# Editing a minibinder against a DUF1573 domain-containing protein

The target is a DUF1573 domain-containing protein from Bacteroidota.

Target sequence: MKFKSEIHDFGNIRQNVPAEVEFTFKNTGKEPIILQRVQASCGCTTPSYSKDPILPGKTGSVKASYNAAAAGNFNKSITVFSNIGTKVLTIKGNVEKAPESSVPQNSSMIKTN

Starting binder: GPPSPDAPQAVVNKNGDIVPAEDEKKPNPTETRQILMLILWKYEKQGIKKKKVKFNFMGKTIEVEVIEVSKDKKTIAFKYNGKEYQIKIPQ

Predicted starting complex, target first:
Amino acid sequence: MKFKSEIHDFGNIRQNVPAEVEFTFKNTGKEPIILQRVQASCGCTTPSYSKDPILPGKTGSVKASYNAAAAGNFNKSITVFSNIGTKVLTIKGNVEKAPESSVPQNSSMIKTN
Amino acid sequence: GPPSPDAPQAVVNKNGDIVPAEDEKKPNPTETRQILMLILWKYEKQGIKKKKVKFNFMGKTIEVEVIEVSKDKKTIAFKYNGKEYQIKIPQ
Repeated sequence: MKFKSEIHDFGNIRQNVPAEVEFTFKNTGKEPIILQRVQASCGCTTPSYSKDPILPGKTGSVKASYNAAAAGNFNKSITVFSNIGTKVLTIKGNVEKAPESSVPQNSSMIKTN
Repeated sequence: GPPSPDAPQAVVNKNGDIVPAEDEKKPNPTETRQILMLILWKYEKQGIKKKKVKFNFMGKTIEVEVIEVSKDKKTIAFKYNGKEYQIKIPQ
């Protein structure tokens, strides 16, 4: 299976705004490819993948949604298990911290967080 | 010969086995669709004169004897482990 790209850099993304990527690949072999399981290195990444067999010459995909809950730099792996072997994909980037000012100054004047 | 009109529908169970739909409480619809697509692809690739189709699925070698493929290619009748099945691709 030949991926167009095996690494995706989201760049700078906002905290708590899910970032999504689709890794596409072509079946360059002679036999159908069945994606069996896709495993993210952390629970912060939600993967999904093509369920139908990818016939010779056809394209399949592996998608990943990164929840961006933790601020800072990240580098996460996604392991793709198939009938023809294993492939590791990478997502990376930097989560910019959300504003922490969530306490309004209206009628709640006694609260000083 | 022509397919048995009473042949049960096939499903794939959690162990990757082809079983009658009426015998399975927890069929795997994804794997059921996958195995049907593999049977059809292999049957068409090797030519319709070869009725026996063999391929690997979930670490097992599956061998079926294709009895008939419907003209719209949405239904296939086949024999597996001495049992006759008729299966329809979910739409």

Every structure and outcome here is computed, and none rests on a binding measurement.

## Glu68 to Ser

What happens when Glu68, in the binder's fourth strand, becomes Ser?

Prediction: The mutant is less likely to bind, by the model, than the starting design, which remains the current lead. Neither side chain keeps a steady contact with the target, so the contacts do not explain the drop.

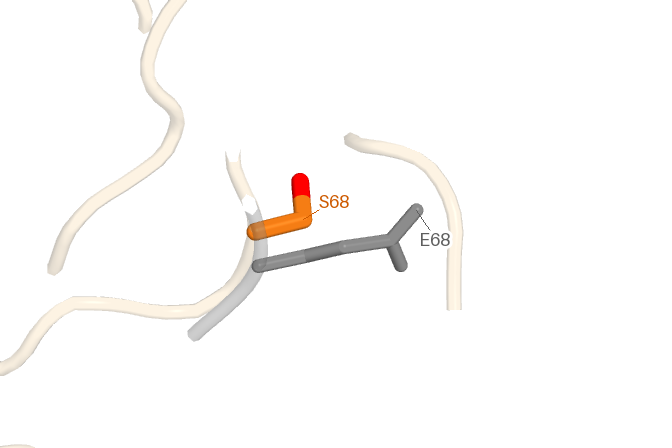
Glu68 to Ser, with the old side chain gray and the new one orange; target residues, blue in close-ups, are too distant to appear. The close-ups each come from a single predicted structure, whose polar contacts are dashed; a bond that most other predictions lack is treated as absent in the text.

## Leu38 to Ala, Trp41 to Thr

How does the binder fare with Ala for Leu38 and Thr for Trp41, both in its first helix?

Prediction: Binding becomes far less likely, by the model. In the current lead, Leu38 rests against target Pro32, Ile34 and Pro53, while Trp41 covers target Glu31, Pro32, Leu55 and Pro56. The mutant cannot be placed reliably, probably because the smaller side chains leave this largely nonpolar patch uncovered.

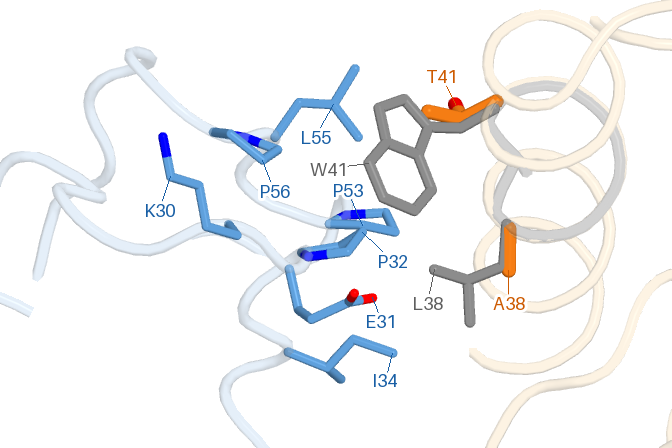
Leu38 to Ala and Trp41 to Thr, overlaid on the current lead's pose near target Pro32, Ile34, Pro53, Leu55 and Pro56.

## Arg33 to Lys, Met37 to Leu, Leu38 to Ile, Phe57 to Val

What comes of three edits in the first helix and one in the third strand, each keeping its chemical class?

Prediction: The model finds this mutant much less likely to bind. In the current lead, Arg33 forms a salt bridge with target Asp52, Met37 lies against target Asp52 and Pro53, and Leu38 and Phe57 both touch target Ile34. The mutant has no dependable pose. Shape may matter as much as chemical class, though no single edit can be blamed.

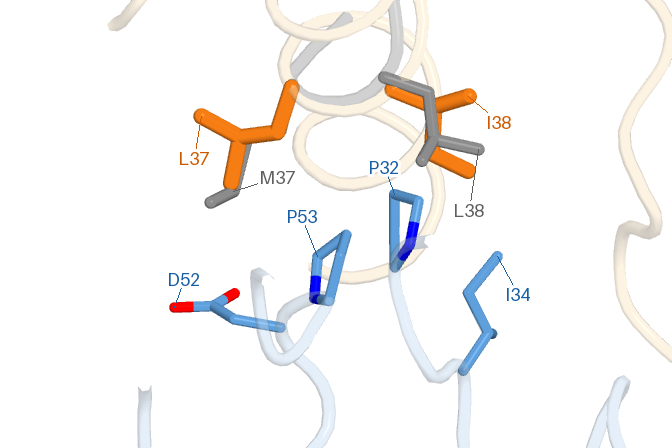
Leu38 to Ile and Met37 to Leu beside target Pro32, Ile34, Asp52 and Pro53.

## Thr30 to Ser

What does removing one methyl group from the binder's first helix do?

Prediction: It leaves the mutant less likely to bind, by the model. Thr30 rests against target Lys51, whereas Ser only grazes it. The methyl group probably supplies a little packing against the lysine.

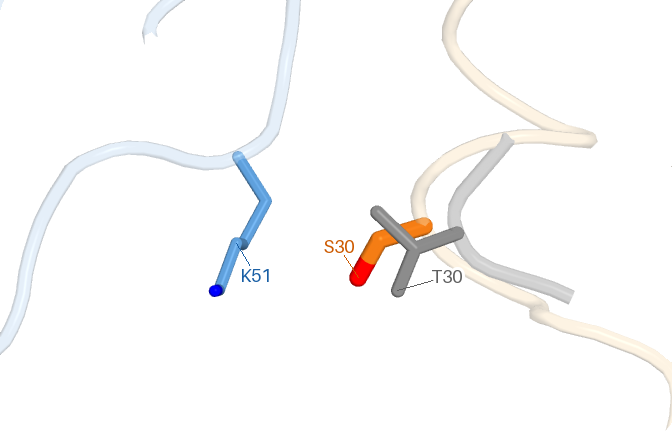
Thr30 to Ser beside target Lys51.

## Thr30 to Ile, Gln34 to Leu, Leu38 to Ile, Phe57 to Leu

How does the binder respond when all four positions carry Ile or Leu?

Prediction: By the model, it is far less likely to bind. Binder Gln34, in the first helix, donates a hydrogen bond to the backbone of target Lys51 and touches target Pro53. Leu cannot make that bond, and the other edits reshape side chains that meet target Lys51 and Ile34. Any of these changes could explain why no convincing pose emerges.

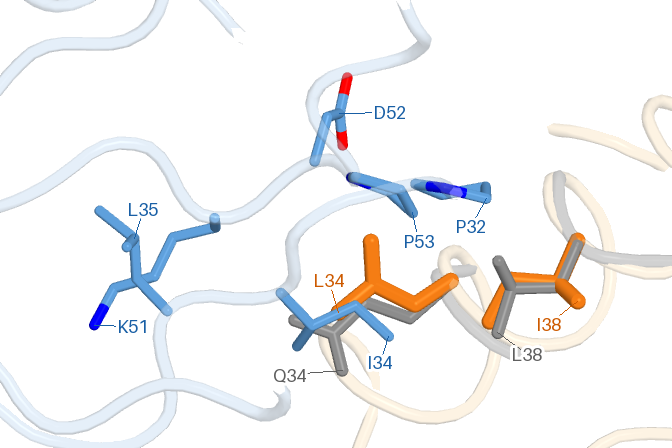
Gln34 to Leu and Leu38 to Ile, overlaid on the current lead's pose near target Pro32, Ile34, Lys51 and Pro53.

## Arg33 to Met, Gln34 to Leu

What if these two polar neighbours in the binder's helix turn nonpolar?

Prediction: The modelled chance of binding falls sharply. Met cannot replace the salt bridge to target Asp52, nor Leu the hydrogen bond to the backbone of target Lys51. The mutant's placement is uncertain, which suggests that at least one of these polar links helps to anchor the helix.

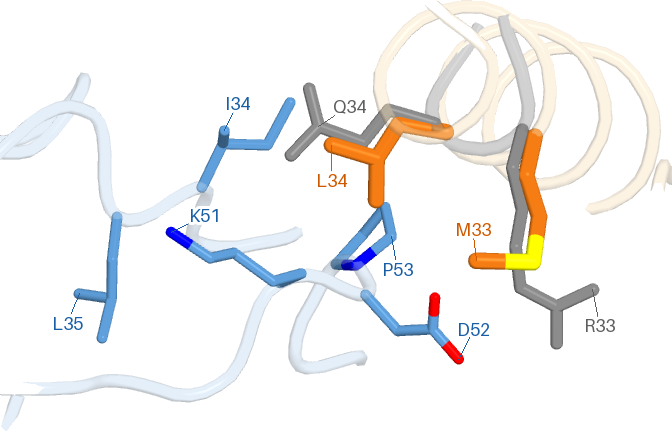
Arg33 to Met and Gln34 to Leu, overlaid on the current lead's pose near target Lys51, Asp52 and Pro53.

## Ser4 to Pro, Leu36 to Tyr, Lys42 to Glu, Ile89 to Lys

What follows from editing binder positions 4 and 89, in loops, along with 36 and 42, in the first helix?

Prediction: This mutant is less likely to bind, by the model. None of the four holds a steady target contact before or after. Glu42 would put a negative charge near target Glu31, but repulsion is only a guess.

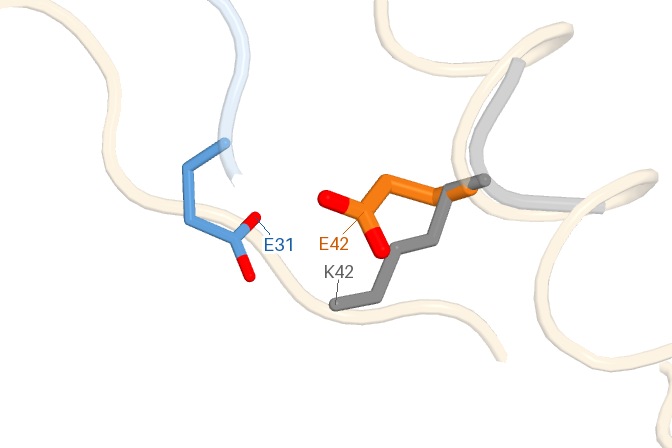
Lys42 to Glu beside target Glu31.

## Lys14 to Glu, Leu38 to Asp

How do two acidic residues fare, one in a binder loop and one in the first helix?

Prediction: They make binding much less likely, by the model. Lys14 has no lasting target contact, but Leu38 sits against target Pro32, Ile34 and Pro53. Burying a charge among nonpolar groups is costly, so Asp38 is the likelier reason that the mutant has no reliable pose.

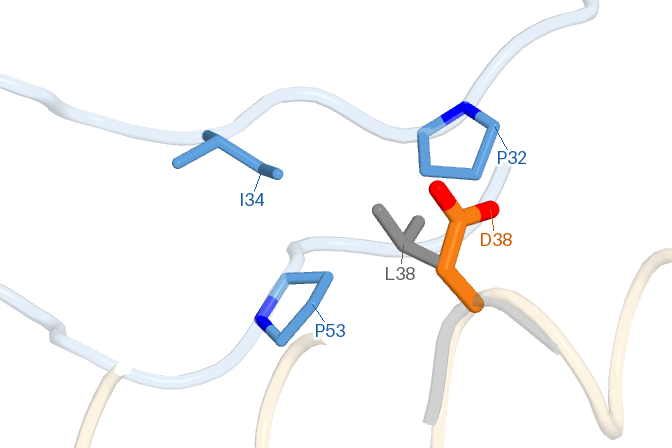
Leu38 to Asp, overlaid on the current lead's pose near target Pro32, Ile34 and Pro53.

## Gln34 to Glu, Lys42 to Asp

What if both acidic residues go into the binder's first helix?

Prediction: The mutant is far less likely to bind, by the model, and cannot be placed with confidence. Glu resembles Gln in shape but, when charged, cannot donate the hydrogen bond to the backbone of target Lys51. Asp42 replaces a lysine with no steady contact and might repel target Glu31. The two effects cannot be separated.

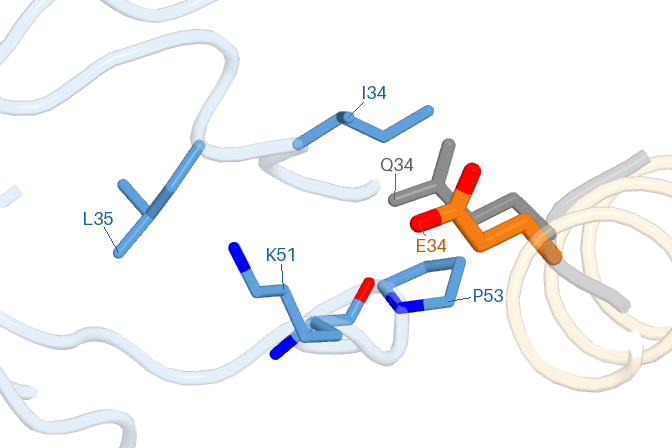
Gln34 to Glu, overlaid on the current lead's pose near target Ile34, Leu35, Lys51 and Pro53.

## Thr30 to Ile, Gln34 to Arg, Met37 to Phe, Lys42 to Val

What results from these four edits along the binder's first helix?

Prediction: The model rates binding as much less likely. In the current lead, Thr30, Gln34 and Met37 together cover target Lys51 to Pro53, and the mutant finds no trustworthy pose. A rigid Phe may fit poorly where flexible Met lies, but the result judges only the combination.

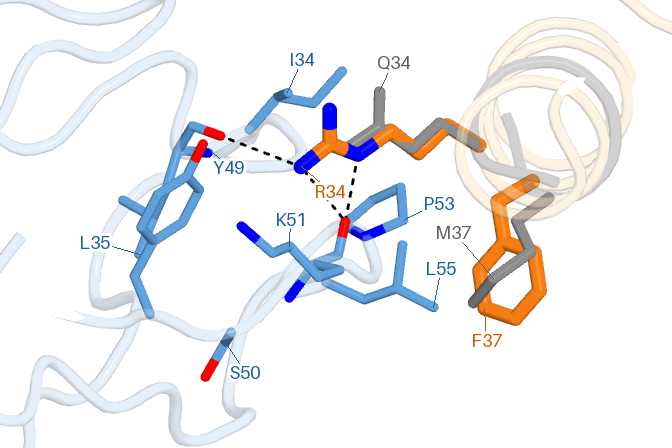
Gln34 to Arg and Met37 to Phe beside target Ile34, Leu35, Tyr49, Lys51 and Pro53.

## Arg33 to His, Phe57 to Ile

How does the binder do with His in its helix and Ile in its third strand?

Prediction: It becomes far less likely to bind, by the model. His is shorter than Arg and mostly uncharged, a poor substitute in the salt bridge with target Asp52. Ile lacks the ring that Phe57 sets against target Ile34. Either loss could account for the unresolved pose.

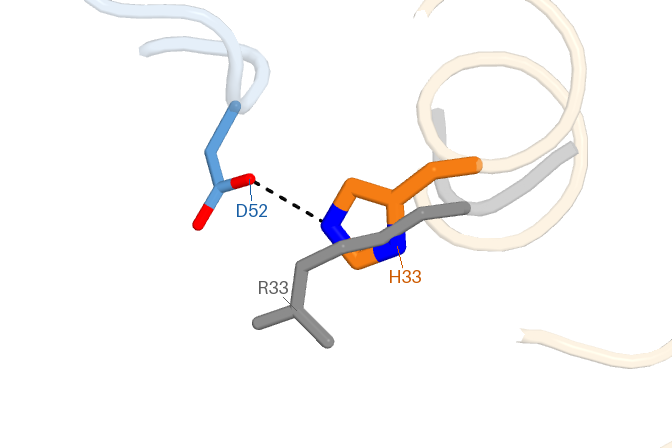
Arg33 to His beside target Asp52.

## Lys14 to Glu, Lys42 to Tyr

What happens when the binder's loop lysine becomes Glu and its helix lysine becomes Tyr?

Prediction: The mutant is more likely to bind, by the model, and becomes the current lead. Lys42 had no steady contact, whereas Tyr42 hydrogen-bonds to target Glu31 and rests against target Pro32. A ring tipped with a hydroxyl suits this pairing of an acid and a proline. Position 14 still makes no steady contact, so Tyr42 is the plausible contributor, although it is not tested alone.

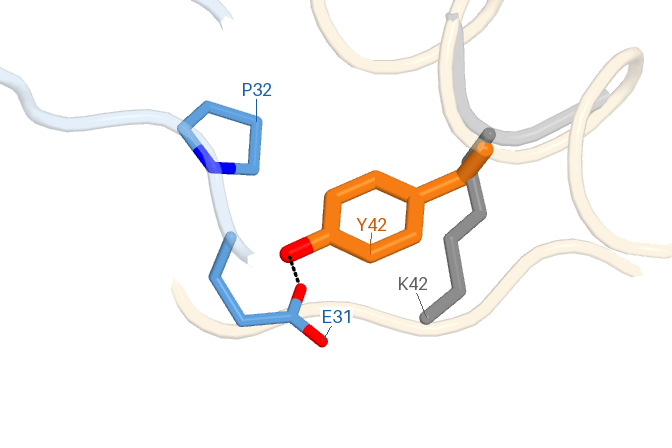
Lys42 to Tyr beside target Glu31 and Pro32.

## Ser4 to Tyr, Glu31 to Tyr, Thr32 to Val, Ile89 to Lys

What comes of editing binder loop positions 4 and 89 together with helix positions 31 and 32?

Prediction: Binding grows more likely, by the model, and all four edits pass into the current lead. None of these positions touches the target steadily before or after, and binder Thr30 even loses its contact with target Lys51. The contacts leave this gain unexplained.

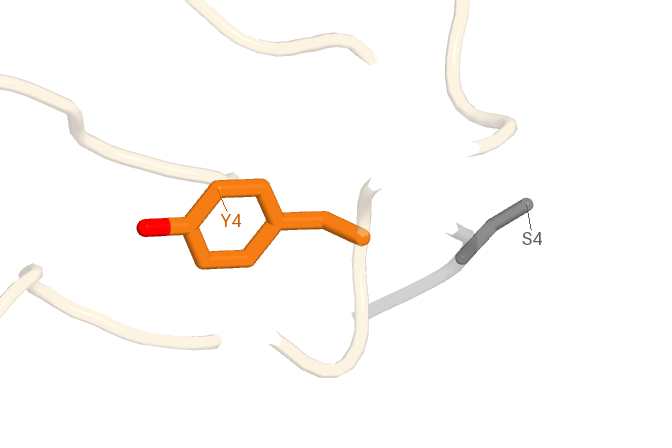
Ser4 to Tyr, with no target residue near enough to be drawn.

## Gln34 to Arg

What does Arg do at binder position 34 as the only edit?

Prediction: The model finds the mutant more likely to bind, and it takes over as the current lead. Like Gln, Arg touches target Pro53 and hydrogen-bonds to the backbone of target Lys51. It also lies against target Ile34 and bonds to the backbone of target Leu35. Its length and multiple donor groups appear to let it bridge two target loops. The earlier setback involving Arg34 therefore probably arose from its companion edits or the different background.

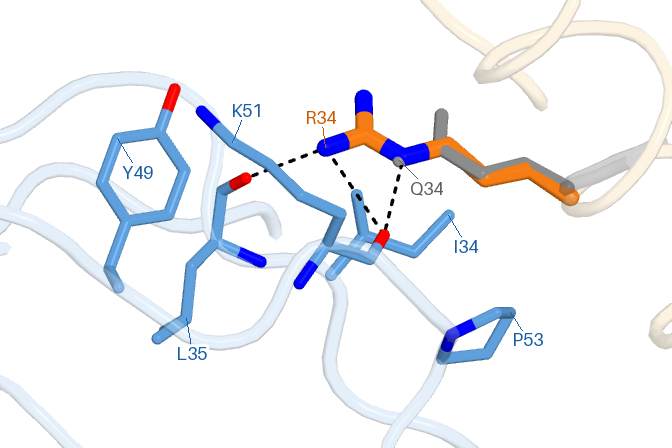
Gln34 to Arg beside target Ile34, Leu35, Tyr49, Lys51 and Pro53.

## Met37 to Gln, Leu38 to Ile, Tyr42 to Trp, Phe57 to Tyr

How does the current lead respond to replacements of broadly similar size at these four positions?

Prediction: The mutant is much less likely to bind, by the model, and has no credible pose. Trp lacks the hydroxyl that Tyr42 offers target Glu31, and Ile changes the shape facing target Pro32 and Pro53. Gln37 and Tyr57 bring polar groups toward target Pro53 and Ile34, respectively. Several of these changes may contribute.

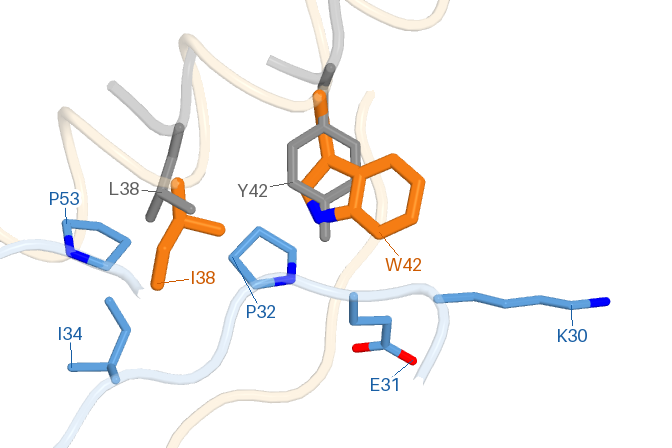
Tyr42 to Trp and Leu38 to Ile beside target Glu31, Pro32, Ile34 and Pro53.

## Arg34 to Asp, Met37 to Leu, Leu38 to Phe, Trp41 to Leu

What happens when these four residues on one face of the binder's helix are exchanged?

Prediction: By the model, binding is far less likely. The binder adopts a different pose, in which Phe38 touches target Pro32, Ile34, Pro53 and Leu55, while Asp34, Leu37 and Leu41 hold no steady contacts. Wider coverage at one position apparently cannot offset losing the arginine's backbone bonds and the packing of Met37 and Trp41.

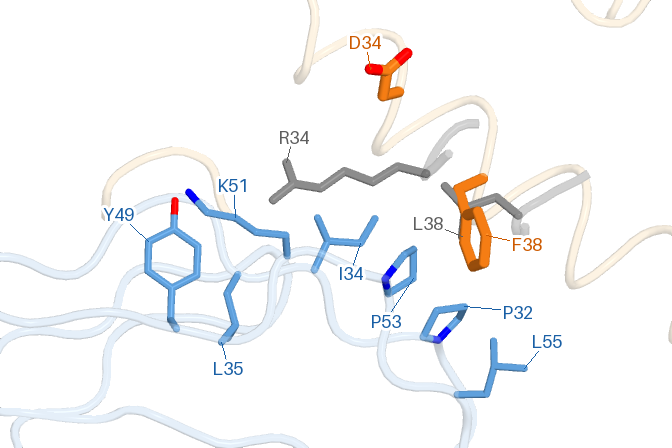
Leu38 to Phe and Arg34 to Asp beside target Pro32, Ile34, Leu35, Lys51, Pro53 and Leu55.

## Met37 to Gln

What does Gln do at binder position 37 as the only edit?

Prediction: It makes the mutant far less likely to bind, by the model, so the current lead stands. Gln touches target Asp52 and Pro53 just as Met does, so contact partners alone do not explain the fall. The amide may lose water against the proline without gaining a hydrogen bond, a penalty that Met largely avoids.

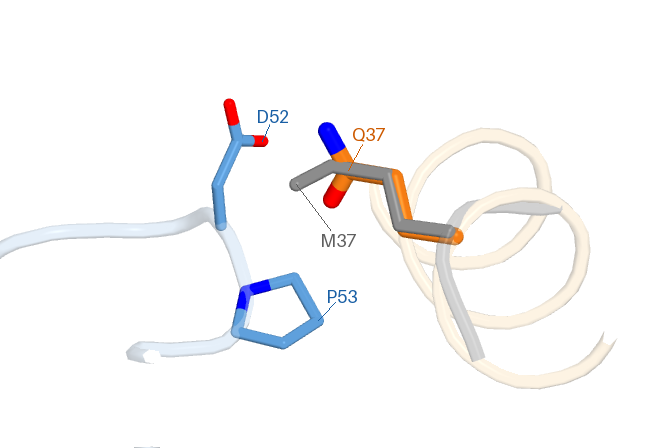
Met37 to Gln beside target Asp52 and Pro53.

## The resulting design

The best design carries Ser4 to Tyr, Lys14 to Glu, Glu31 to Tyr, Thr32 to Val, Gln34 to Arg, Lys42 to Tyr and Ile89 to Lys. By the model, it is far more likely to bind than the starting binder, and its interface is predicted with confidence.

Final binder: GPPYPDAPQAVVNENGDIVPAEDEKKPNPTYVRRILMLILWYYEKQGIKKKKVKFNFMGKTIEVEVIEVSKDKKTIAFKYNGKEYQIKKPQ

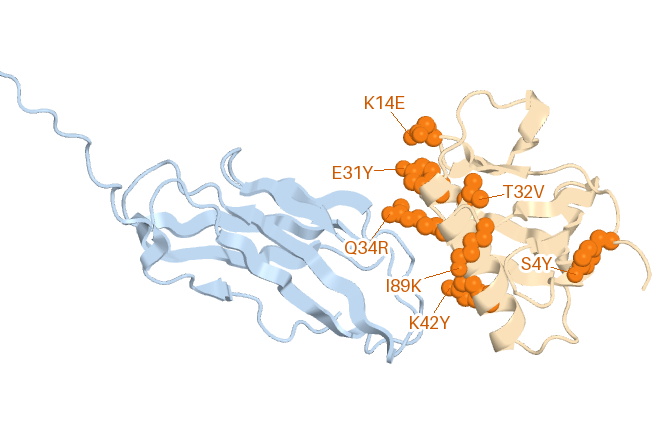
The whole final complex, with the target pale blue, the binder pale orange and side chains that differ from the start as orange spheres.

## What this target wants from a binder

The predictions favor a helix that covers the target's proline-rich loops with nonpolar side chains. Binder Met37 meets target Asp52 and Pro53, Leu38 meets target Pro32 and Pro53, and Trp41 spans target Pro32, Leu55 and Pro56. From a strand, binder Phe57 adds a ring against target Ile34.

Around this core, they favor long polar side chains with specific partners: binder Arg33 for target Asp52, Arg34 for the backbone of target Leu35 and Lys51, and Tyr42 for target Glu31 and Pro32.

They disfavor Gln at binder position 37, even though it keeps the same partners. Acids at 34, 38 or 42, smaller side chains at 41 or 57, and Ile at 38 also look best avoided, though these warnings come only from combined edits.